A single loop valine lay at the centre of the site studied here, on a cupin type-2 domain-containing protein from the TACK group of archaea. Strand residues and further loops surrounded it, and a nanobody (VHH) was modelled against this surface. Nothing was measured in the laboratory, so every structure and outcome below was computed.

Target sequence: MIVRRIGNYKPFTTVDGCRIVEVIGMKTTKTKDVSVAYATVKPKQKTLTHNHEFVEVYVILKGRGVMYIDSESKPVKKGDNILIPAKKWHCIENTGKTNLKIMCICTPAFSKEKTKLRNL

Starting nanobody: QVQLVESGGGLVQAGGSLRLSCAASGATSSLAAMTWFRQAPGKEREFVAAVITVTGKTTYLPSVKGRFTISRDNAKNTVYLQMSSLKPEDTAVYYCGGGGLFSEIKESGVDYWGQGTQVTVSS

Modelled complex:
Amino acid sequence: MIVRRIGNYKPFTTVDGCRIVEVIGMKTTKTKDVSVAYATVKPKQKTLTHNHEFVEVYVILKGRGVMYIDSESKPVKKGDNILIPAKKWHCIENTGKTNLKIMCICTPAFSKEKTKLRNL
Amino acid sequence: QVQLVESGGGLVQAGGSLRLSCAASGATSSLAAMTWFRQAPGKEREFVAAVITVTGKTTYLPSVKGRFTISRDNAKNTVYLQMSSLKPEDTAVYYCGGGGLFSEIKESGVDYWGQGTQVTVSS
Repeated sequence: MIVRRIGNYKPFTTVDGCRIVEVIGMKTTKTKDVSVAYATVKPKQKTLTHNHEFVEVYVILKGRGVMYIDSESKPVKKGDNILIPAKKWHCIENTGKTNLKIMCICTPAFSKEKTKLRNL
Repeated sequence: QVQLVESGGGLVQAGGSLRLSCAASGATSSLAAMTWFRQAPGKEREFVAAVITVTGKTTYLPSVKGRFTISRDNAKNTVYLQMSSLKPEDTAVYYCGGGGLFSEIKESGVDYWGQGTQVTVSS
């Protein structure tokens, strides 16, 4: 039985300023079928637009923002669950005054090699 | 695979200027950030500057802010470090680094490194 607690692992900061900690996945548990990570987006920050070759779900744990998927956008808040189909361009913006906290679930497990950036 | 090649290092008197270049080749469209680090003799490698390729946002080591400028030429896939008001304590091997979106700007998170270029500032 594998039990992983988010407070026990050191987060890293991505190039767009998100703090991320993986608790389950290829880097941690060597799990290929699924990954679970926790992301923090600072107030008034917007993630870079990217896509993945895998499906992703964002679970909003705290705060509020706007989710962008391709040409669509929608306000999101604590308790919302966002399905991001594979290969869809997406980013999320923290429109609040406090940290936006997100659980990120990927199937298959997250791989940065299968991530593309959208050029401006 | 991305390859990084630095150039432009050399010997310069205190107060002088140098421009370092870092040419990127290969799968350069995957790079989200390009960075400069430096390592003085007997010291650990330290962050100097970074630029986010998509936004152009820059970050600097506090001791070089105002003296060093990082910039990027998108057409040439080249990052520059313009160094001015150089001091003897700026003497180091300067390394270009690069990484994707989920890489860190700090040393342990850099995906690709150049070979380094020596900068020596005489008093």

Residues were numbered sequentially along each chain, not by an antibody scheme. At the start, the valine, V15, was surrounded by the nanobody's A32 and A33 in CDR1 and I52 in CDR2, and formed backbone hydrogen bonds with L101 and S103 in CDR3. The L101 side chain lay against target D16, L48, H50 and L117, and its neighbour F102 against target I20, H50, F110 and T115. Nanobody D111 formed a salt bridge with target K112. Each mutant was compared with the reference, meaning the best design up to that point, and every edit was in the nanobody.

S30V/A32Y/L101S had a negative predicted effect. The mutant could not be placed on the target with confidence, so its contacts were unknown. In CDR1, S30 had only grazed target L117, while A32 had sat against target V15, where a tyrosine may have been too bulky. Serine at 101 also removed most of a side chain that had reached four target residues. Either loss of fit was plausible, and the starting design remained the reference.

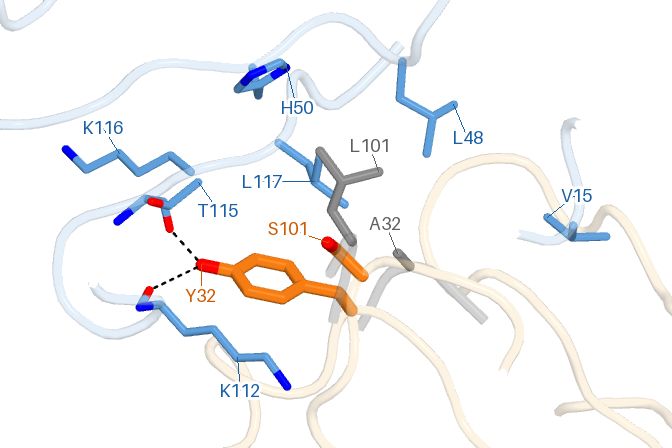
L101S and A32Y near target V15, L48, H50 and L117, with old side chains in gray, new ones in orange and target residues in blue. In every panel, a dashed line is a polar contact in that particular model; the discussion ignores those that don't recur across predictions.

With G99F, predicted affinity increased greatly. The CDR3 glycine had made no consistent contact, and the phenylalanine itself only brushed target V15. The gains appeared further along the loop: S103 formed a hydrogen bond to target K112, E104 met target T13, and I105 settled against V15. Replacing a flexible glycine with a large ring probably held CDR3 in a better-fitting shape. This mutant became the reference.

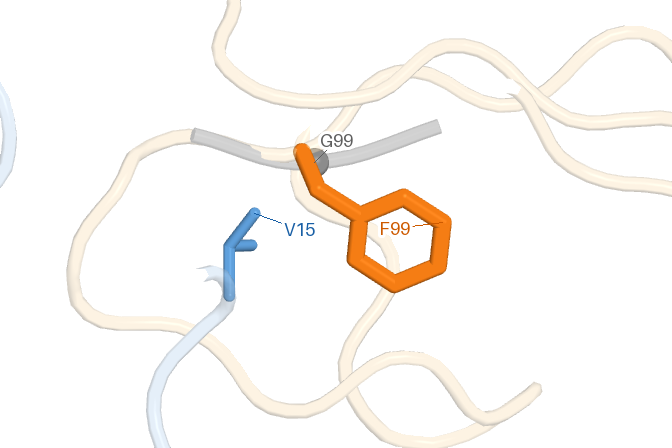
G99F beside target V15.

S29F/F99G/G100L was inferior by the score. In CDR1, F29 kept the serine's backbone hydrogen bond to target L117 and added contact with target K116. In CDR3, L100 reached target K112 and E113, whereas glycine had only skimmed V15. However, the ring at 99 was gone, as was the contact between E104 and target T13. The new contacts apparently could not make up for undoing G99F, and none of the edits was kept.

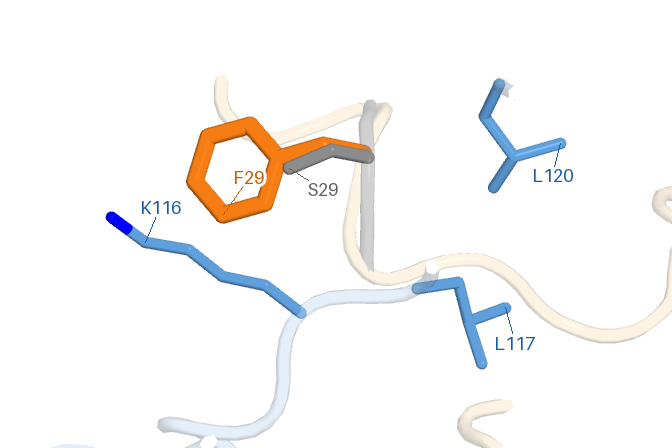
S29F with target K116, L117 and L120.

S30D alone was predicted to bind much more weakly. The serine had lightly touched target T115, K116 and L117, and the aspartate retained only the first two of these faint contacts, too small a change to explain the result. No salt bridge formed with K116. A carboxylate is costly to shield from water without a partner, and the nearby target E113 may also have repelled it. The serine was retained.

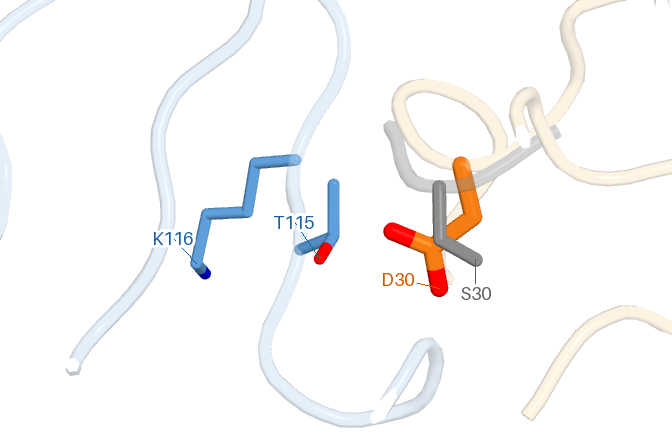
S30D next to target T115 and K116.

S29G/S30T/G100S left predicted affinity essentially unchanged. G29 still bonded to the backbone of target L117, an interaction that needs no side chain. T30 grazed target T115, S100 grazed target V15 and K112, and F102 picked up a contact with target H52. Small, neutral residues thus seemed acceptable at these positions but offered no net gain, and the reference stood.

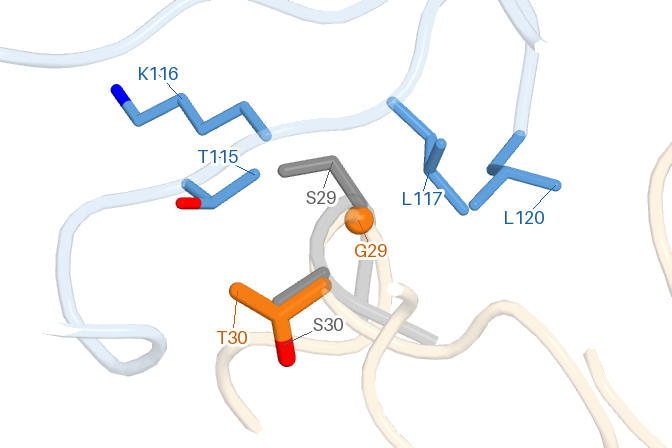
S29G and S30T with target T115, K116, L117 and L120.

V54I/S103R/E104D was computed to be strongly unfavorable, and no reliable binding pose emerged. In the reference, V54 of CDR2 had rested on target L48 and L120, S103 had bonded to the target's V15 backbone and to K112, and E104 had lain along target F12 and T13. Arginine would have put a long, positive side chain beside that lysine, and the shorter aspartate might not have reached the strand. The individual effects could not be separated, and the mutant was discarded.

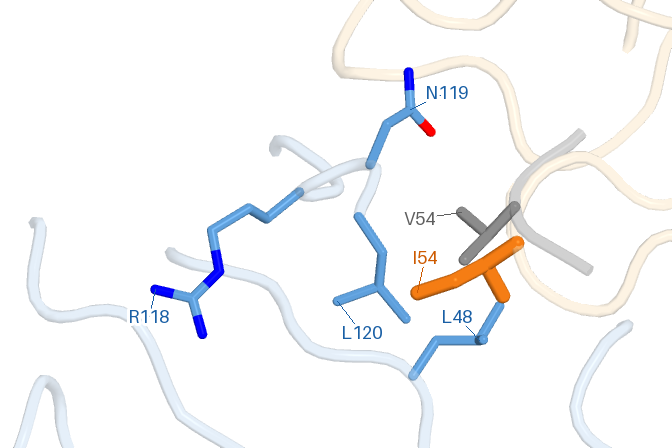
V54I among target L48, R118, N119 and L120.

For S30K/A32N/L101S, predicted affinity decreased sharply, again without a dependable pose. Lysine brought positive charge to a position near target K116, asparagine put a polar amide where alanine had met target V15, and serine gave up the leucine's nonpolar contacts. Both mutants carrying L101S had now lost their pose, but both also altered positions 30 and 32, so the leucine's importance remained an inference. The reference did not change.

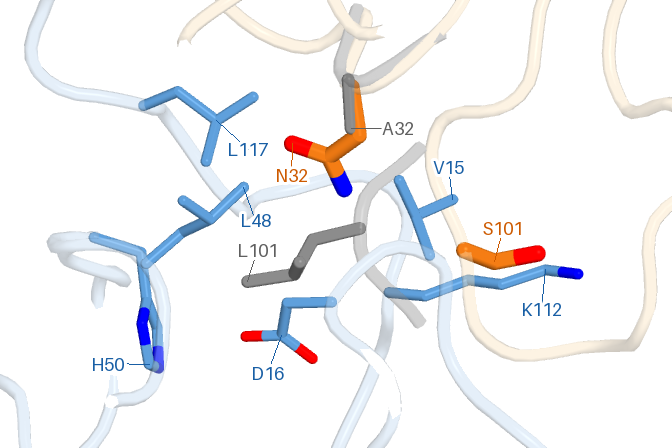
L101S and A32N, with the mutant laid onto the reference pose, near target V15, D16, L48, H50 and L117.

A33S/L101I/F102Y was also far inferior by the score, although the contacts gave little sign of it. S33 still met target V15, and I101 kept the leucine's backbone bond and all its partners. Y102 preserved the phenylalanine's contacts, reached target K112 and added a hydrogen bond to target H50. New hydroxyl groups in largely nonpolar surroundings, or isoleucine's branching close to the backbone, may have cost more than that bond returned. These edits were dropped.

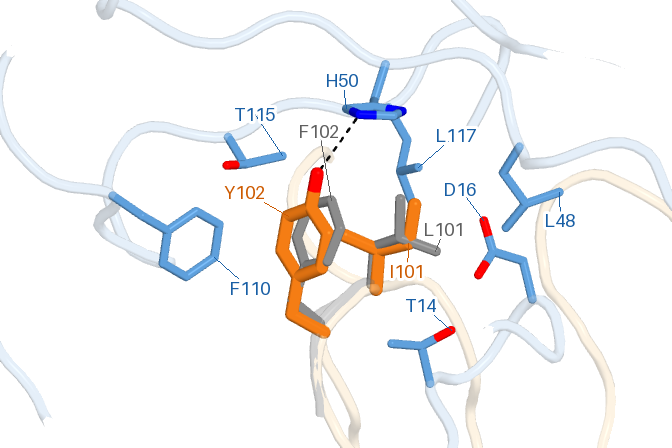
F102Y and L101I with target T14, D16, L48, H50, F110, T115 and L117.

The predicted effect of S30N/G100Y/I105F was positive. N30 replaced the serine's glancing contacts with a hydrogen bond to the target's E113 backbone and contact with K116. Y100 lay against target K112 and E113, whose long side chains offer nonpolar stretches to an aromatic ring. F105 stayed on target V15 and gained a backbone bond to target T13, and F99 now pressed on V15 too. In exchange, I52 lost its contact with V15, and the backbone bonds from S29 to target L117 and from S103 to V15 disappeared. No one edit could be credited, and all three entered the new reference.

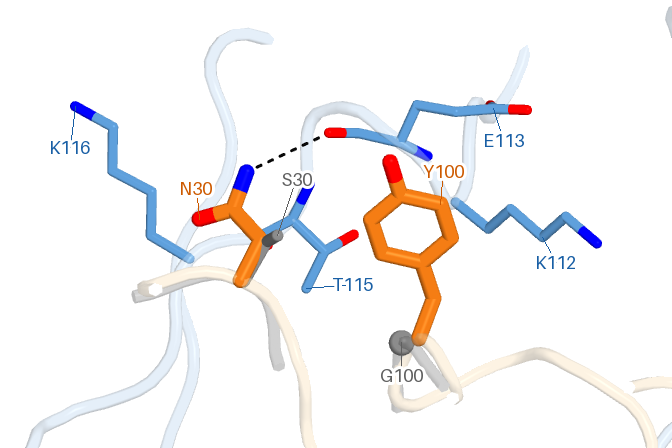
S30N and G100Y against target K112, E113, T115 and K116.

T53I/L101I/F102Y was predicted to bind far more weakly. In CDR2, I53 lost the threonine's slight touch on target L117. I101 exchanged target H50 for T115, while Y102 kept the ring's contacts and again hydrogen-bonded to H50. The L101I/F102Y pair had now accompanied a large decline in two backgrounds, suggesting that this part of the target was sensitive to exact shape or polarity, though either edit could have been responsible. The reference was kept.

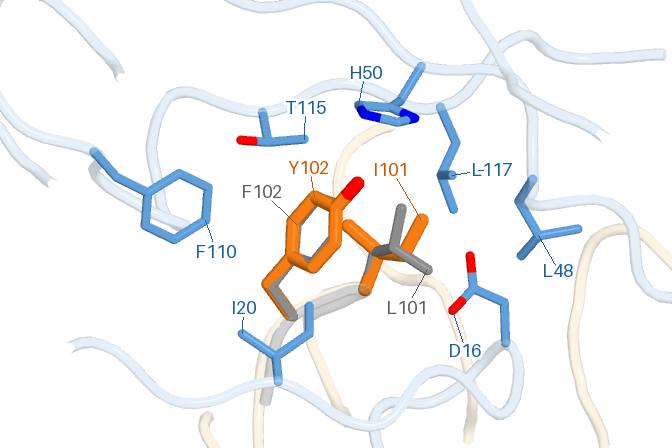
F102Y and L101I with target D16, I20, L48, H50, F110, T115 and L117.

A strongly negative effect was predicted for T53R/F102L/S103K, which had no well-defined pose. Arginine replaced a threonine at the edge of target L117, and leucine offered less surface than the ring that had spanned target I20, H50, F110 and T115. Lysine replaced the serine bonded to target K112. As with the earlier arginine at 103, repulsion from K112 was a plausible but unisolated cause, and nothing was carried forward.

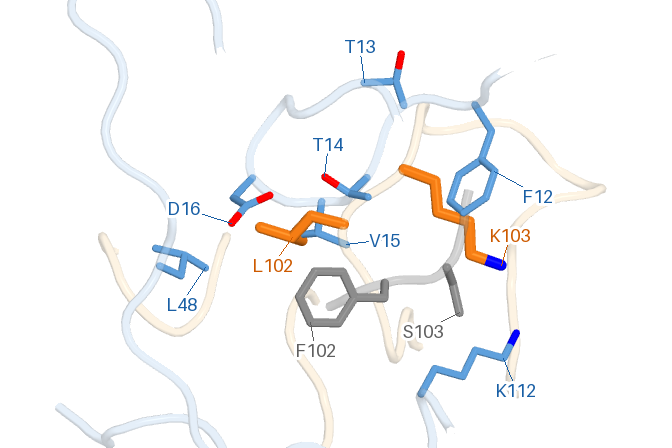
F102L and S103K, with the mutant laid onto the reference pose, near target F12, T14, V15, L48 and K112.

S29F/N30L/L31I, all in CDR1, was about level with the reference by the score. F29 contacted target K116 and restored the backbone bond to target L117. L30 stayed against K116 but could not make the asparagine's bond to target E113, and I31, like the leucine before it, hardly reached L117. V54 also slipped away from target L48. Gains and losses appeared to cancel, so the reference stayed.

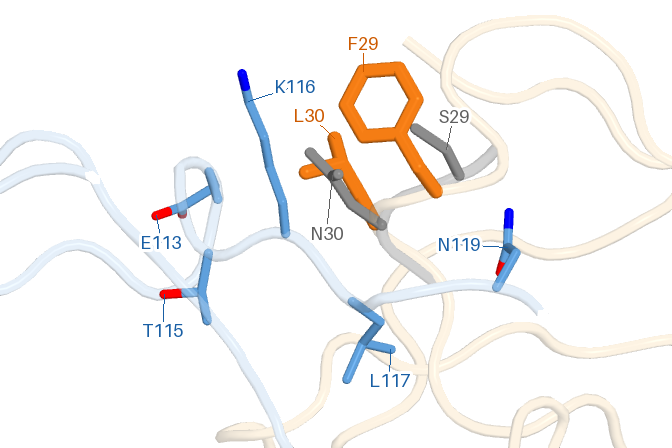
N30L and S29F with target E113, T115, K116, L117 and N119.

Predicted affinity decreased with N30D/Y100S/F105I. D30 lost the asparagine's hold on target E113 and K116 and merely grazed T115, echoing the earlier aspartate. S100 was too short to cover target K112 and E113 as tyrosine had. I105 remained on target V15 without the backbone bond to T13. I52 and S103 regained their interactions with V15, but F99 lost its firm contact there and L101 left target L117. The mutant was not adopted.

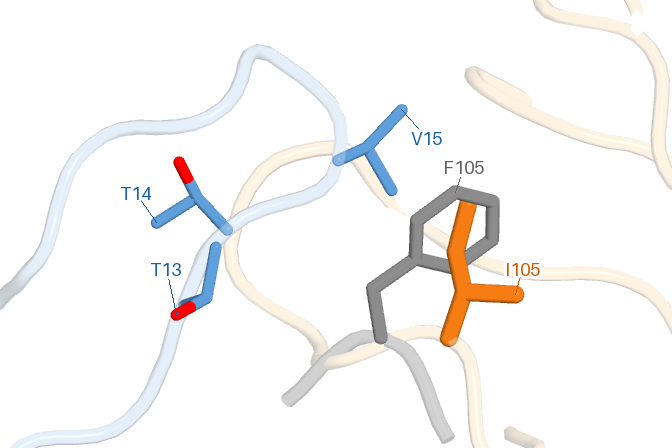
F105I beside target T13, T14 and V15.

N30T/T53M/F105I was predicted to bind more tightly. M53 extended to target L120, which the threonine had not reached, pairing a flexible nonpolar chain with a leucine. T30 gave up the bond to target E113 for light contacts along that loop, and I105 again kept target V15 but not the bond to T13. S29 recovered its backbone bond to target L117, A32 gained contact with L117, and I52 returned to V15 as F99 eased away. Because F105I had now appeared in both a decline and an improvement, it was unlikely to have decided either alone. This mutant became the reference.

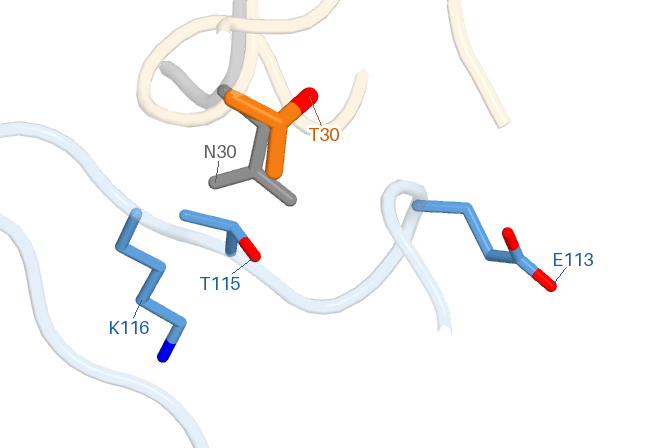
N30T with target E113, T115 and K116.

S29W/E104T/D111K was computed to be highly unfavorable. W29 kept the backbone bond to target L117 and added contact with K116. T104 bonded to the target's T13 backbone but no longer lay along F12 and T13. In CDR3, the charge reversal at 111 abolished the salt bridge to target K112, leaving a lysine that only grazed E113. S103 also lost its bond to K112, A32 left L117, and F102 left target T14. Disruption around K112 seemed the likeliest cause, although it was not tested alone, and the edits were rejected.

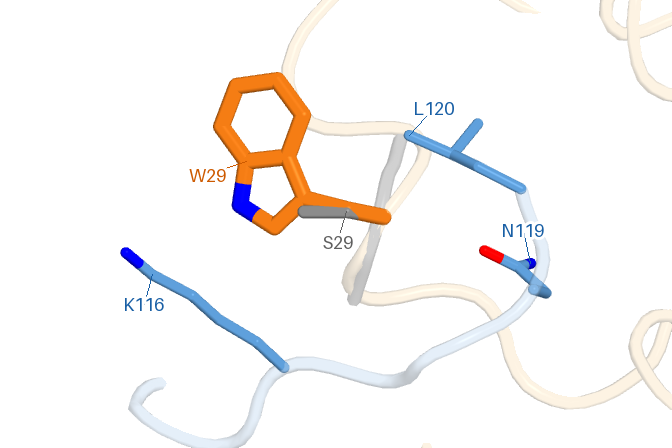
S29W with target K116, N119 and L120.

The best design overall was therefore the one produced by N30T/T53M/F105I, which differed from the start by S30T/T53M/G99F/G100Y. It had a confidently modelled interface and was far superior to the starting nanobody by the score.

Final nanobody: QVQLVESGGGLVQAGGSLRLSCAASGATSTLAAMTWFRQAPGKEREFVAAVIMVTGKTTYLPSVKGRFTISRDNAKNTVYLQMSSLKPEDTAVYYCGGFYLFSEIKESGVDYWGQGTQVTVSS

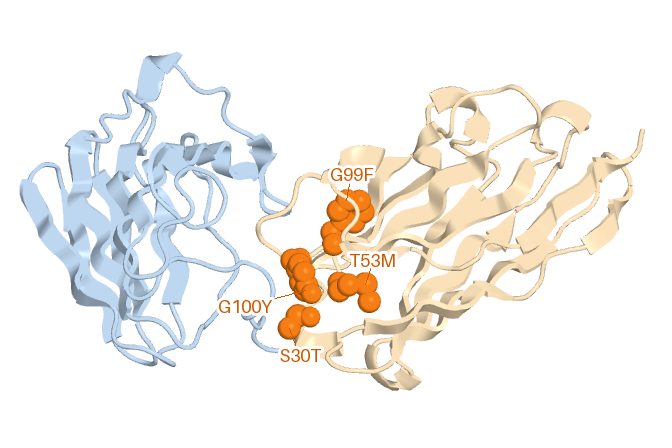
The final complex, with the target in pale blue, the nanobody in pale orange and the side chains that differ from the start as orange spheres.

Taken together, the predictions favored a binder that enclosed target V15 with alanines at 32 and 33, isoleucines at 52 and 105, and backbone hydrogen bonds from 101 and 103. Leucine at 101 and phenylalanine at 102 carried the central packing around target H50, and every mutant that altered either fared worse, even with conservative replacements. Phenylalanine at 99 gave the only gain traced to a single edit, probably by shaping CDR3. The favored designs also met target K112 with tyrosine at 100, serine at 103 and aspartate at 111, kept glutamate at 104 along target F12 and T13, and, in the best case, reached target L120 with methionine at 53 beside valine at 54. Position 29 bound through its backbone and appeared tolerant, while position 30 accepted several uncharged residues. The predictions argued most directly against aspartate at 30 and, on the weaker evidence of combined edits, against larger or polar residues at 32, a small polar residue at 101, and positive charge at 103 or 111.